User: What surface does this minibinder cover on its target, the YlxP-like protein from Bacillales?

Target sequence: MIGAVHCECLIYQAQSLKEKRAVLKSITARLKQKLNVSAAEMDYQNLWQRTAISVVTINQEKSIVEKELQAALDMIDQMPEIERTVTEYEWL

Starting binder: SPEVVELMQRALDLVEVDPEEFERVARELFARAGRAEQVEGASVEELRDVYISFAVNAGYRRVRRESGRPRGTYSDRELLDAVRRMR

The two are predicted to dock like this:
């Protein structure tokens, strides 16, 4: 089973593109370090206060995929700089 | 402020319809919101993207406070609709 979660997020305290990109680099690196996932910014690369983050993982059981994706959302939600607004799951 | 809200709503009506008037209204909006520097030198296309980000942010802050729903449960349409209701 391959699963993905697509998040749109606000980074409304960012006052520069450099500041926003540092937040994105931090969260995507931590996701890949702590979880069995690939993670990337998929849109809004040139906006200070908006991002789209996608996370994807694979496992034999759907329940394991679901738990890994939920752990990724929890990690994103623990970052005070990021406010997740739209979340969509995709099953492949 | 009522003036910022009015400009934000006008820009929303124009963003897909009239690029020249949208640009004028959106730049005035950002000047009054204290964000003129954020859009300095931006193309109309870049300005549109910054405006949508600003409007979604405003809509989100209102809808989340009003509804109390968890993060991640919203759509952009819902957030922009909340901007239209800010009267």
């Amino acid at each position: 089973m391959i699963g993905a979660v697509h998040c749109e997020c606000l980074i409304y305290q960012a006052q520069s593109l450099k500041e926003k990109r540092a937040v994105l680099k931090s969260i995507t690196a931590r996701l890949k370090q702590k979880l069995n996932v690939s993670a990337a910014e998929m849109d809004y690369q040139n906006l200070w206060q908006r991002t789209a983050i996608s996370v994807v993982t694979i496992n034999q059981e759907k329940s394991i995929v679901e738990k890994e994706l939920q752990a990724a959302l929890d990690m994103i939600d623990q970052m005070p700089e990021i406010e997740r607004t739209v979340t969509e799951y995709e099953w492949l | 402020s009522p003036e910022v809200v009015e400009l934000m709503q006008r820009a929303l009506d124009l963003v897909e319809v009239d690029p020249e008037e949208f640009e004028r209204v959106a730049r005035e909006l950002f000047a009054r919101a204290g964000r003129a520097e954020q859009v300095e030198g931006a193309s109309v296309e870049e300005l549109r993207d910054v405006y949508i980000s600003f409007a979604v942010n405003a809509g989100y802050r209102r809808v989340r406070r009003e509804s109390g729903r968890p993060r991640g449960t919203y759509s952009d349409r819902e957030l922009l609709d909340a901007v239209r209701r800010m009267r």

Advisor: It covers a patch of strands and neighbouring loops. The binder's fourth helix lies across target L47, R50, L10 and E83, while its third helix reaches target W48 and Q49. A binder loop pairs backbone to backbone with the target strand around T85, and the fifth helix sits alongside. Every structure and every effect on binding described here is a computational prediction, not a measurement.

User: Is the binder swap R71P predicted to strengthen or weaken binding?

Advisor: It is predicted to strengthen it, so this design becomes the incumbent, the best so far and the base for further swaps. In the binder loop, arginine forms a salt bridge with target E83 and a hydrogen bond to the backbone of target D77. Proline gives those up but still rests against target D77 and R84. Its rigid ring may help hold the loop in shape.

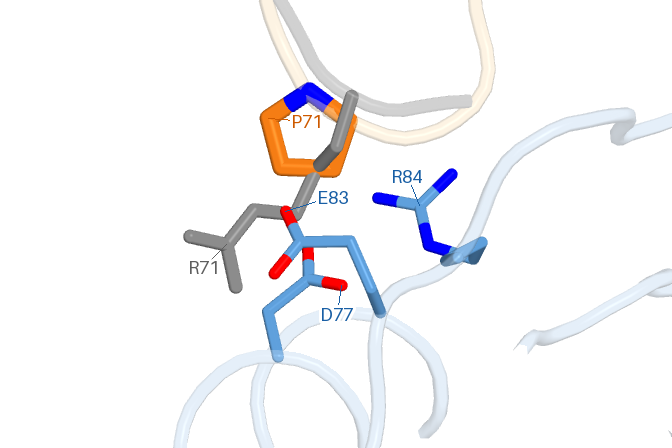
R71P beside target D77, E83 and R84, with the old side chain gray, the new one orange and target residues blue. Throughout, dashed lines are the polar contacts of just the one model drawn; some don't hold up in repeat predictions, and the text doesn't count them.

User: Would the binder bind better or worse after V56L?

Advisor: Better, by prediction, and L56 is carried forward. Valine on the fourth helix only grazes target L10 and R50. The longer leucine settles against R50, and binder N57 gains contact with target Y12. The extra reach probably fills space along the nonpolar stem of the arginine.

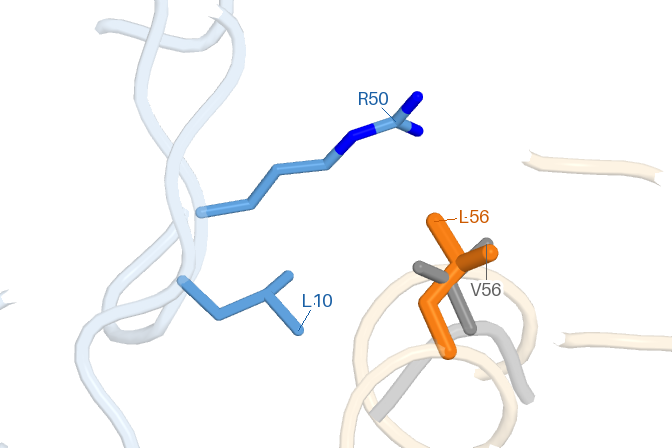
V56L with target L10 and R50.

User: For D49G, which way does binding move, if at all?

Advisor: Sharply downward in the prediction, so the incumbent stays. Aspartate on the fourth helix lies against target L47, which glycine hardly reaches, and binder S53 also loses its contact with target R50. Leaving the hydrophobic L47 uncovered is a plausible cost.

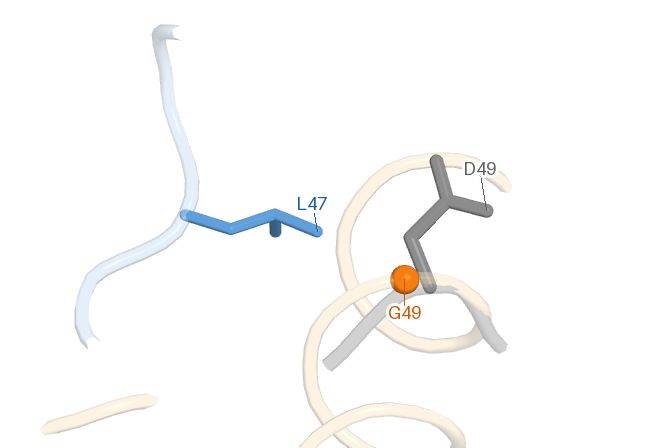
D49G with target L47.

User: Is V50H expected to strengthen or weaken binding?

Advisor: Neither; predicted binding stays about the same, and the swap is not kept. Histidine leans on target L47 where valine only brushes it, but the hydrogen bond from binder R35 to target Q49 disappears. The gain and loss may cancel, or extra cover may add little while binder D49 already meets L47.

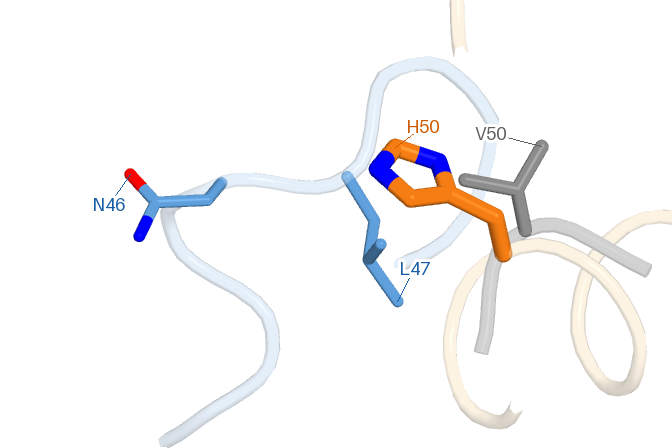
V50H with target N46 and L47.

User: Would binding be better or worse after Y74F?

Advisor: Far worse, as modelled, and tyrosine stays. Y74 in the binder loop rests on target T85 and pairs with its backbone. Phenylalanine lacks only the hydroxyl, yet the design has no reliable bound arrangement. The contacts do not explain why that hydroxyl matters.

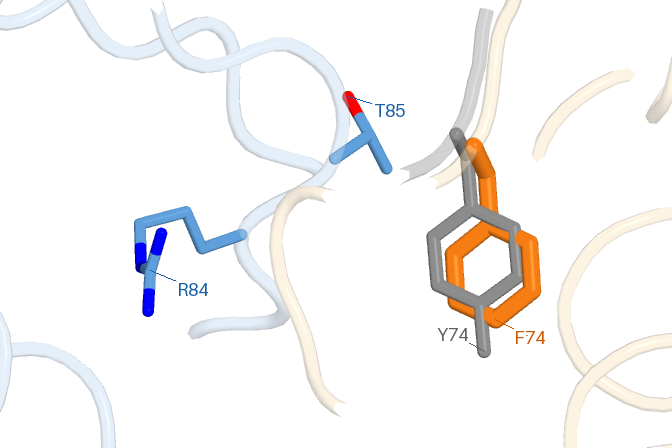
Y74F with target R84 and T85.

User: What is the direction of any change with L79S?

Advisor: Downward: predicted binding deteriorates greatly, and the incumbent holds. Leucine on the fifth helix sits against target T85, and with serine the binder cannot be placed with confidence. A small polar side chain probably removes hydrophobic support next to the paired strand.

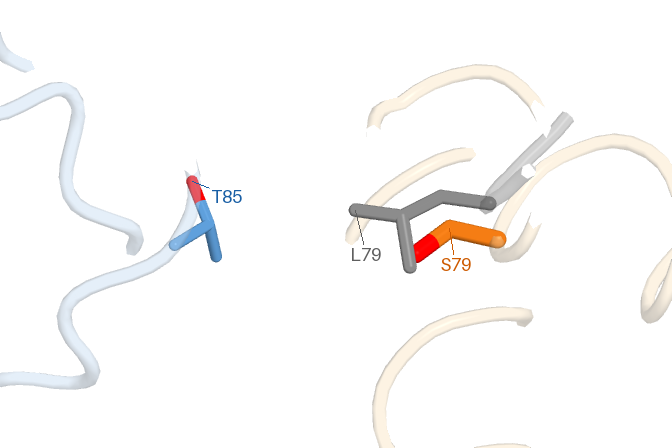
L79S with target T85.

User: Does N57S strengthen or weaken predicted binding?

Advisor: It is predicted to weaken it severely, so asparagine remains. From the fourth helix, N57 touches target L10 and Y12 and hydrogen-bonds to the backbone of target Q49. Serine bonds to target E83 instead, and its neighbours rearrange: binder S53 and L56 leave target R50 for Q49 and L10, binder R35 loses its bond to Q49, and binder R61 gains a salt bridge with E83. Asparagine seems to help fix the helix's position.

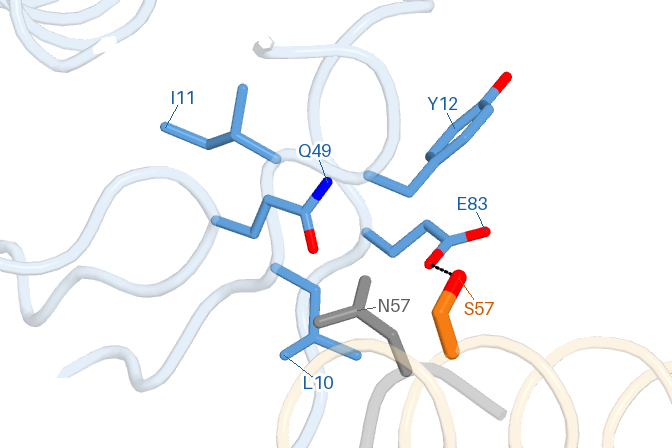
N57S with target L10, Y12, Q49 and E83.

User: Would the binder do better or worse with Q38Y?

Advisor: Much worse, according to the prediction, and the swap is dropped. Glutamine and tyrosine both lie against target W48 from the third helix, so the contacts leave the loss unexplained. Putting an aromatic ring beside a tryptophan does not automatically help.

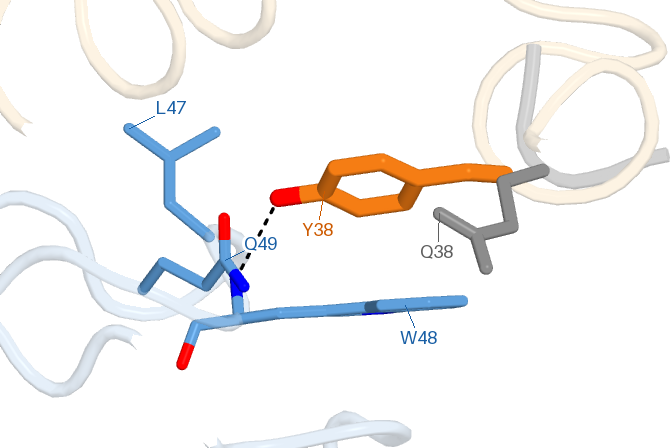
Q38Y with target L47, W48 and Q49.

User: For D49G, V50H and T73S together, which way does binding go?

Advisor: Upward: predicted binding improves, and all three swaps enter the incumbent. Glycine again largely lets go of target L47, but now histidine takes over the contact. Serine in the loop keeps threonine's backbone pairing with target T85. The handover at L47 could explain why glycine is tolerated here, though this design cannot assign the gain to any single swap.

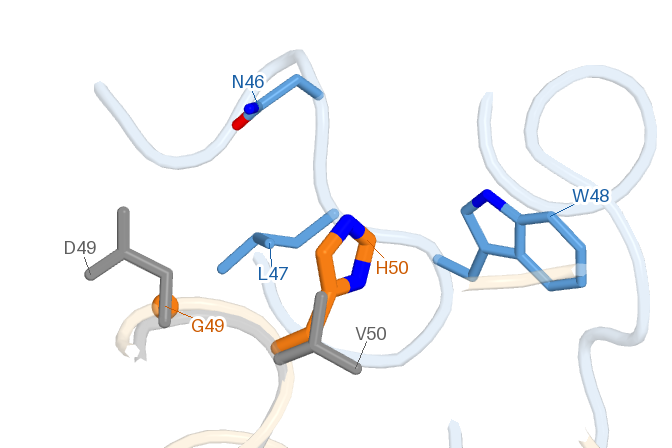
V50H and D49G with target N46, L47 and W48.

User: Is the combination Q38E, N57Q and Y60L predicted to strengthen or weaken binding?

Advisor: It is predicted to weaken it, and none is kept. Glutamate stays on target W48 but lacks the hydrogen bond to target Q49 that Q38 makes in the incumbent. Binder Q57 meets target L10 and Q49 but loses target Y12, as does binder R61. L60 keeps target L10 and E83, while giving up tyrosine's contact with T85 and hydrogen bond to E83. Gains at binder L56, R64 and G72 apparently fail to compensate, and the blame cannot be divided among the swaps.

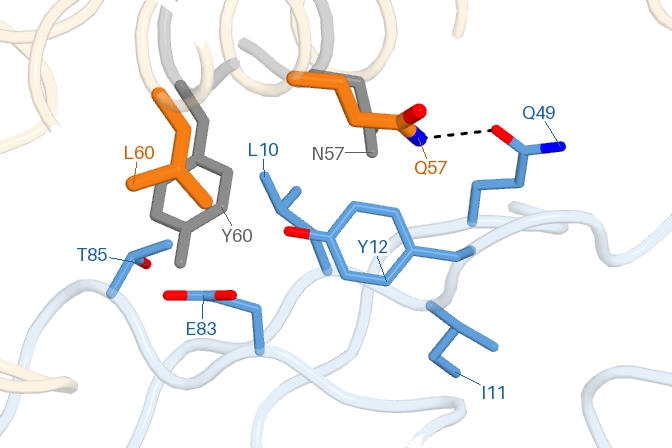
N57Q and Y60L with target L10, Y12, Q49, E83 and T85.

User: Would binding be better or worse after S53A?

Advisor: Better, as computed, and A53 joins the incumbent. Alanine sits against target R50 just as serine does, and binder L56 now also reaches target L10. Alanine favors helices and has no hydroxyl to bury, either of which may help seat the fourth helix.

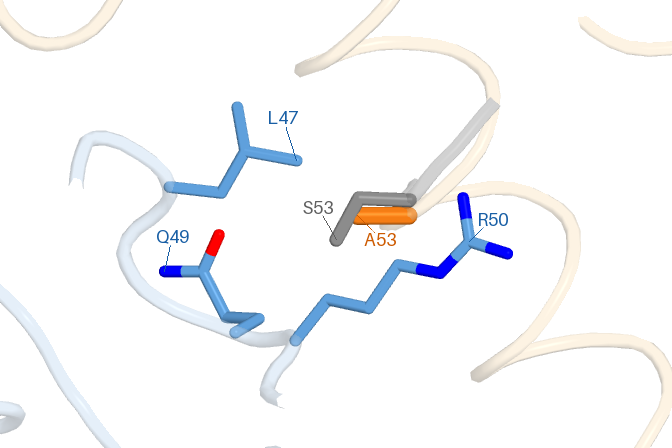
S53A with target L47, Q49 and R50.

User: In which direction, if any, does G72S shift binding?

Advisor: Steeply downward in the prediction, so glycine stays. The backbone of binder G72 hydrogen-bonds with those of target R84 and T87, and with serine no dependable complex emerges. This tight pairing may require glycine's small size or its unusual backbone angles.

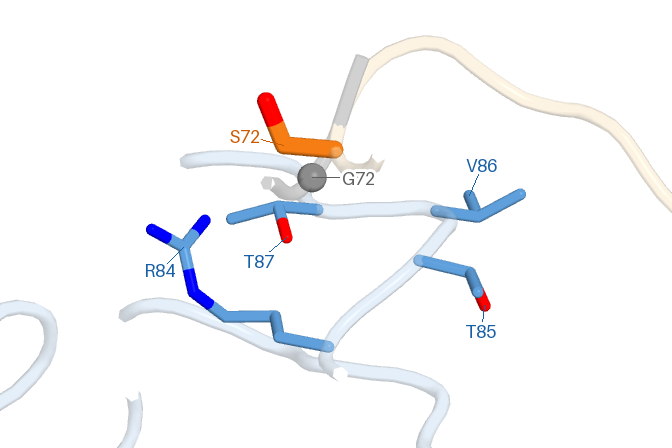
G72S with target R84, T85, V86 and T87.

User: Are Y74L, D76H and L79V together expected to strengthen or weaken binding?

Advisor: They are expected to weaken it greatly, and the incumbent stands. Unlike the residues they replace at target T85, neither L74 nor V79 holds a consistent contact. Histidine removes the repulsion between binder D76 and target E8, touches E8 and V86, and hydrogen-bonds to T85, but sacrifices the salt bridge with target R50. Elsewhere, binder R35 and N57 gain contacts with target Q49, while binder Q38 and Y60 lose hydrogen bonds and L56 leaves R50. Lost packing around T85 is a likely contributor, though no swap is isolated.

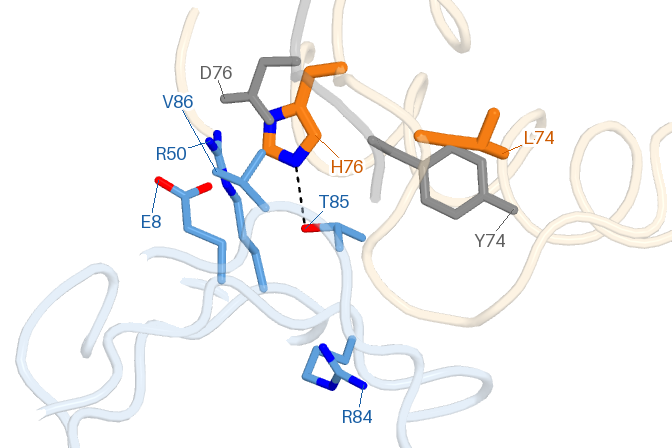
D76H and Y74L with target E8, R50, R84, T85 and V86.

User: Would the binder bind better or worse after Q38F?

Advisor: Worse, by prediction, so glutamine is retained. Phenylalanine lies against target W48 and Q49, and binder E37 also meets W48, but the hydrogen bond to Q49 is gone. Taken with Q38Y, this suggests that the site prefers a slim, flexible amide to a bulky ring.

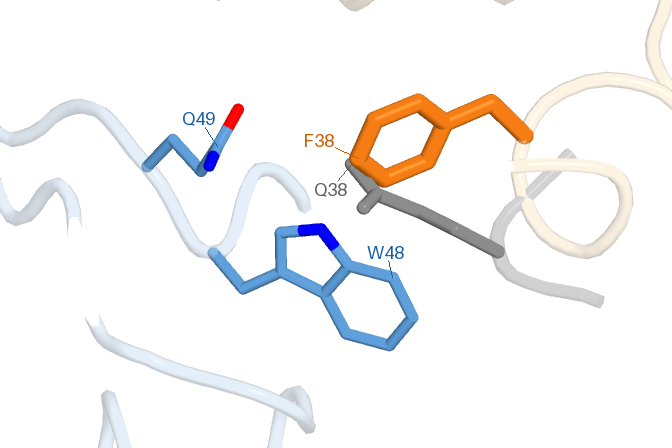
Q38F with target W48 and Q49.

User: For H50V, what is the direction of any change?

Advisor: Downward: predicted binding falls a long way, and histidine stays. Valine scarcely reaches target L47, and binder L56 loses target L10. Valine and histidine perform alike in a design with D49, but this one has G49. The likely lesson is that L47 needs a partner from at least one of these neighbouring binder positions.

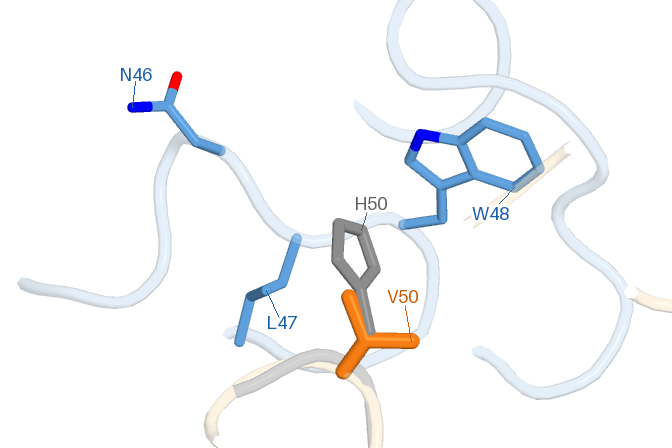
H50V with target N46, L47 and W48.

User: Is a design with Q38L, G49I and G72R predicted to bind more strongly or more weakly?

Advisor: Far more weakly, in the prediction, and it is set aside. In the incumbent, Q38 engages target W48 and Q49, G49 skims target L47, and G72 pairs with the target strand. The new design has no trustworthy placement, so its contacts cannot be read. Losing G72 is a reasonable suspect given G72S, but the other swaps may contribute.

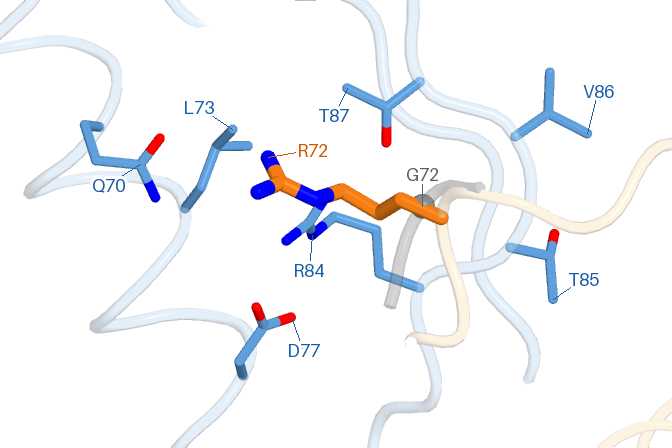
G72R, laid onto the earlier design's pose, with target residues including D77, R84, T85 and T87.

User: Would binding be better or worse with L56A?

Advisor: Far worse, as modelled, so leucine stays. L56 spans target L10 and R50, whereas the alanine design finds no convincing bound position. Leucine also outperforms valine, so this position appears to need a hydrophobic side chain long enough to reach the target.

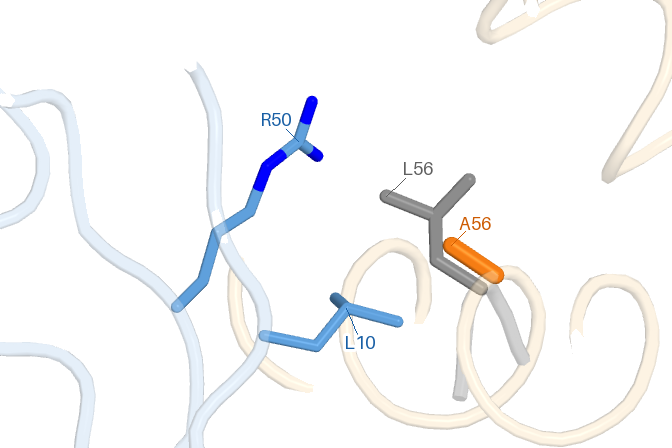
L56A with target L10 and R50.

User: Which design is best overall?

Advisor: The incumbent carrying D49G, V50H, S53A, V56L, R71P and T73S. It is predicted to bind far better than the starting design, and its interface is modelled with confidence.

Final binder: SPEVVELMQRALDLVEVDPEEFERVARELFARAGRAEQVEGASVEELRGHYIAFALNAGYRRVRRESGRPPGSYSDRELLDAVRRMR

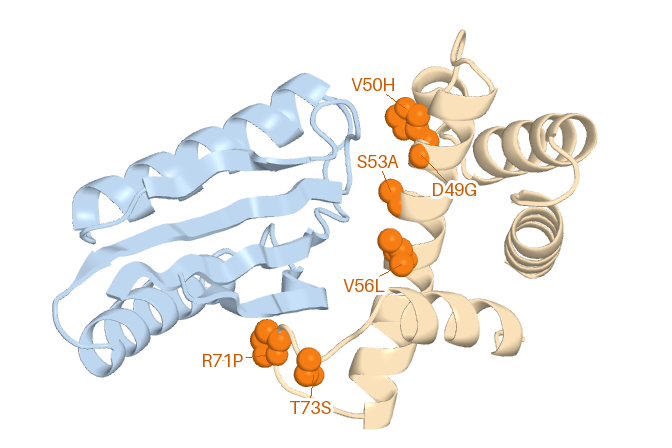
The whole final complex, with the target pale blue, the binder pale orange and the side chains that differ from the start as orange spheres.

User: What does this target want from a binder?

Advisor: The predictions favor a binder loop that pairs with the target backbone at R84, T85 and T87, with proline at 71, glycine at 72 and tyrosine at 74. Leucine at binder 79 adds packing on T85, and binder D76 supplies a salt bridge to target R50, though D76 is never varied alone.

Along the fourth helix, they favor a small alanine at 53 and a longer leucine at 56 against target R50, plus asparagine at 57 linking target L10, Y12 and the Q49 backbone. Binder Y60 and R64 offer polar partners to target E83, although their separate contributions are untested. At the target loop, the predictions favor glutamine at binder 38 beside W48 and Q49, and cover for L47 from binder D49 or H50.

They argue against aromatic rings at binder 38, shorter side chains at 56, 57 or 79, replacing G72, removing the hydroxyl of Y74, and combining G49 with V50, which leaves target L47 without a close partner.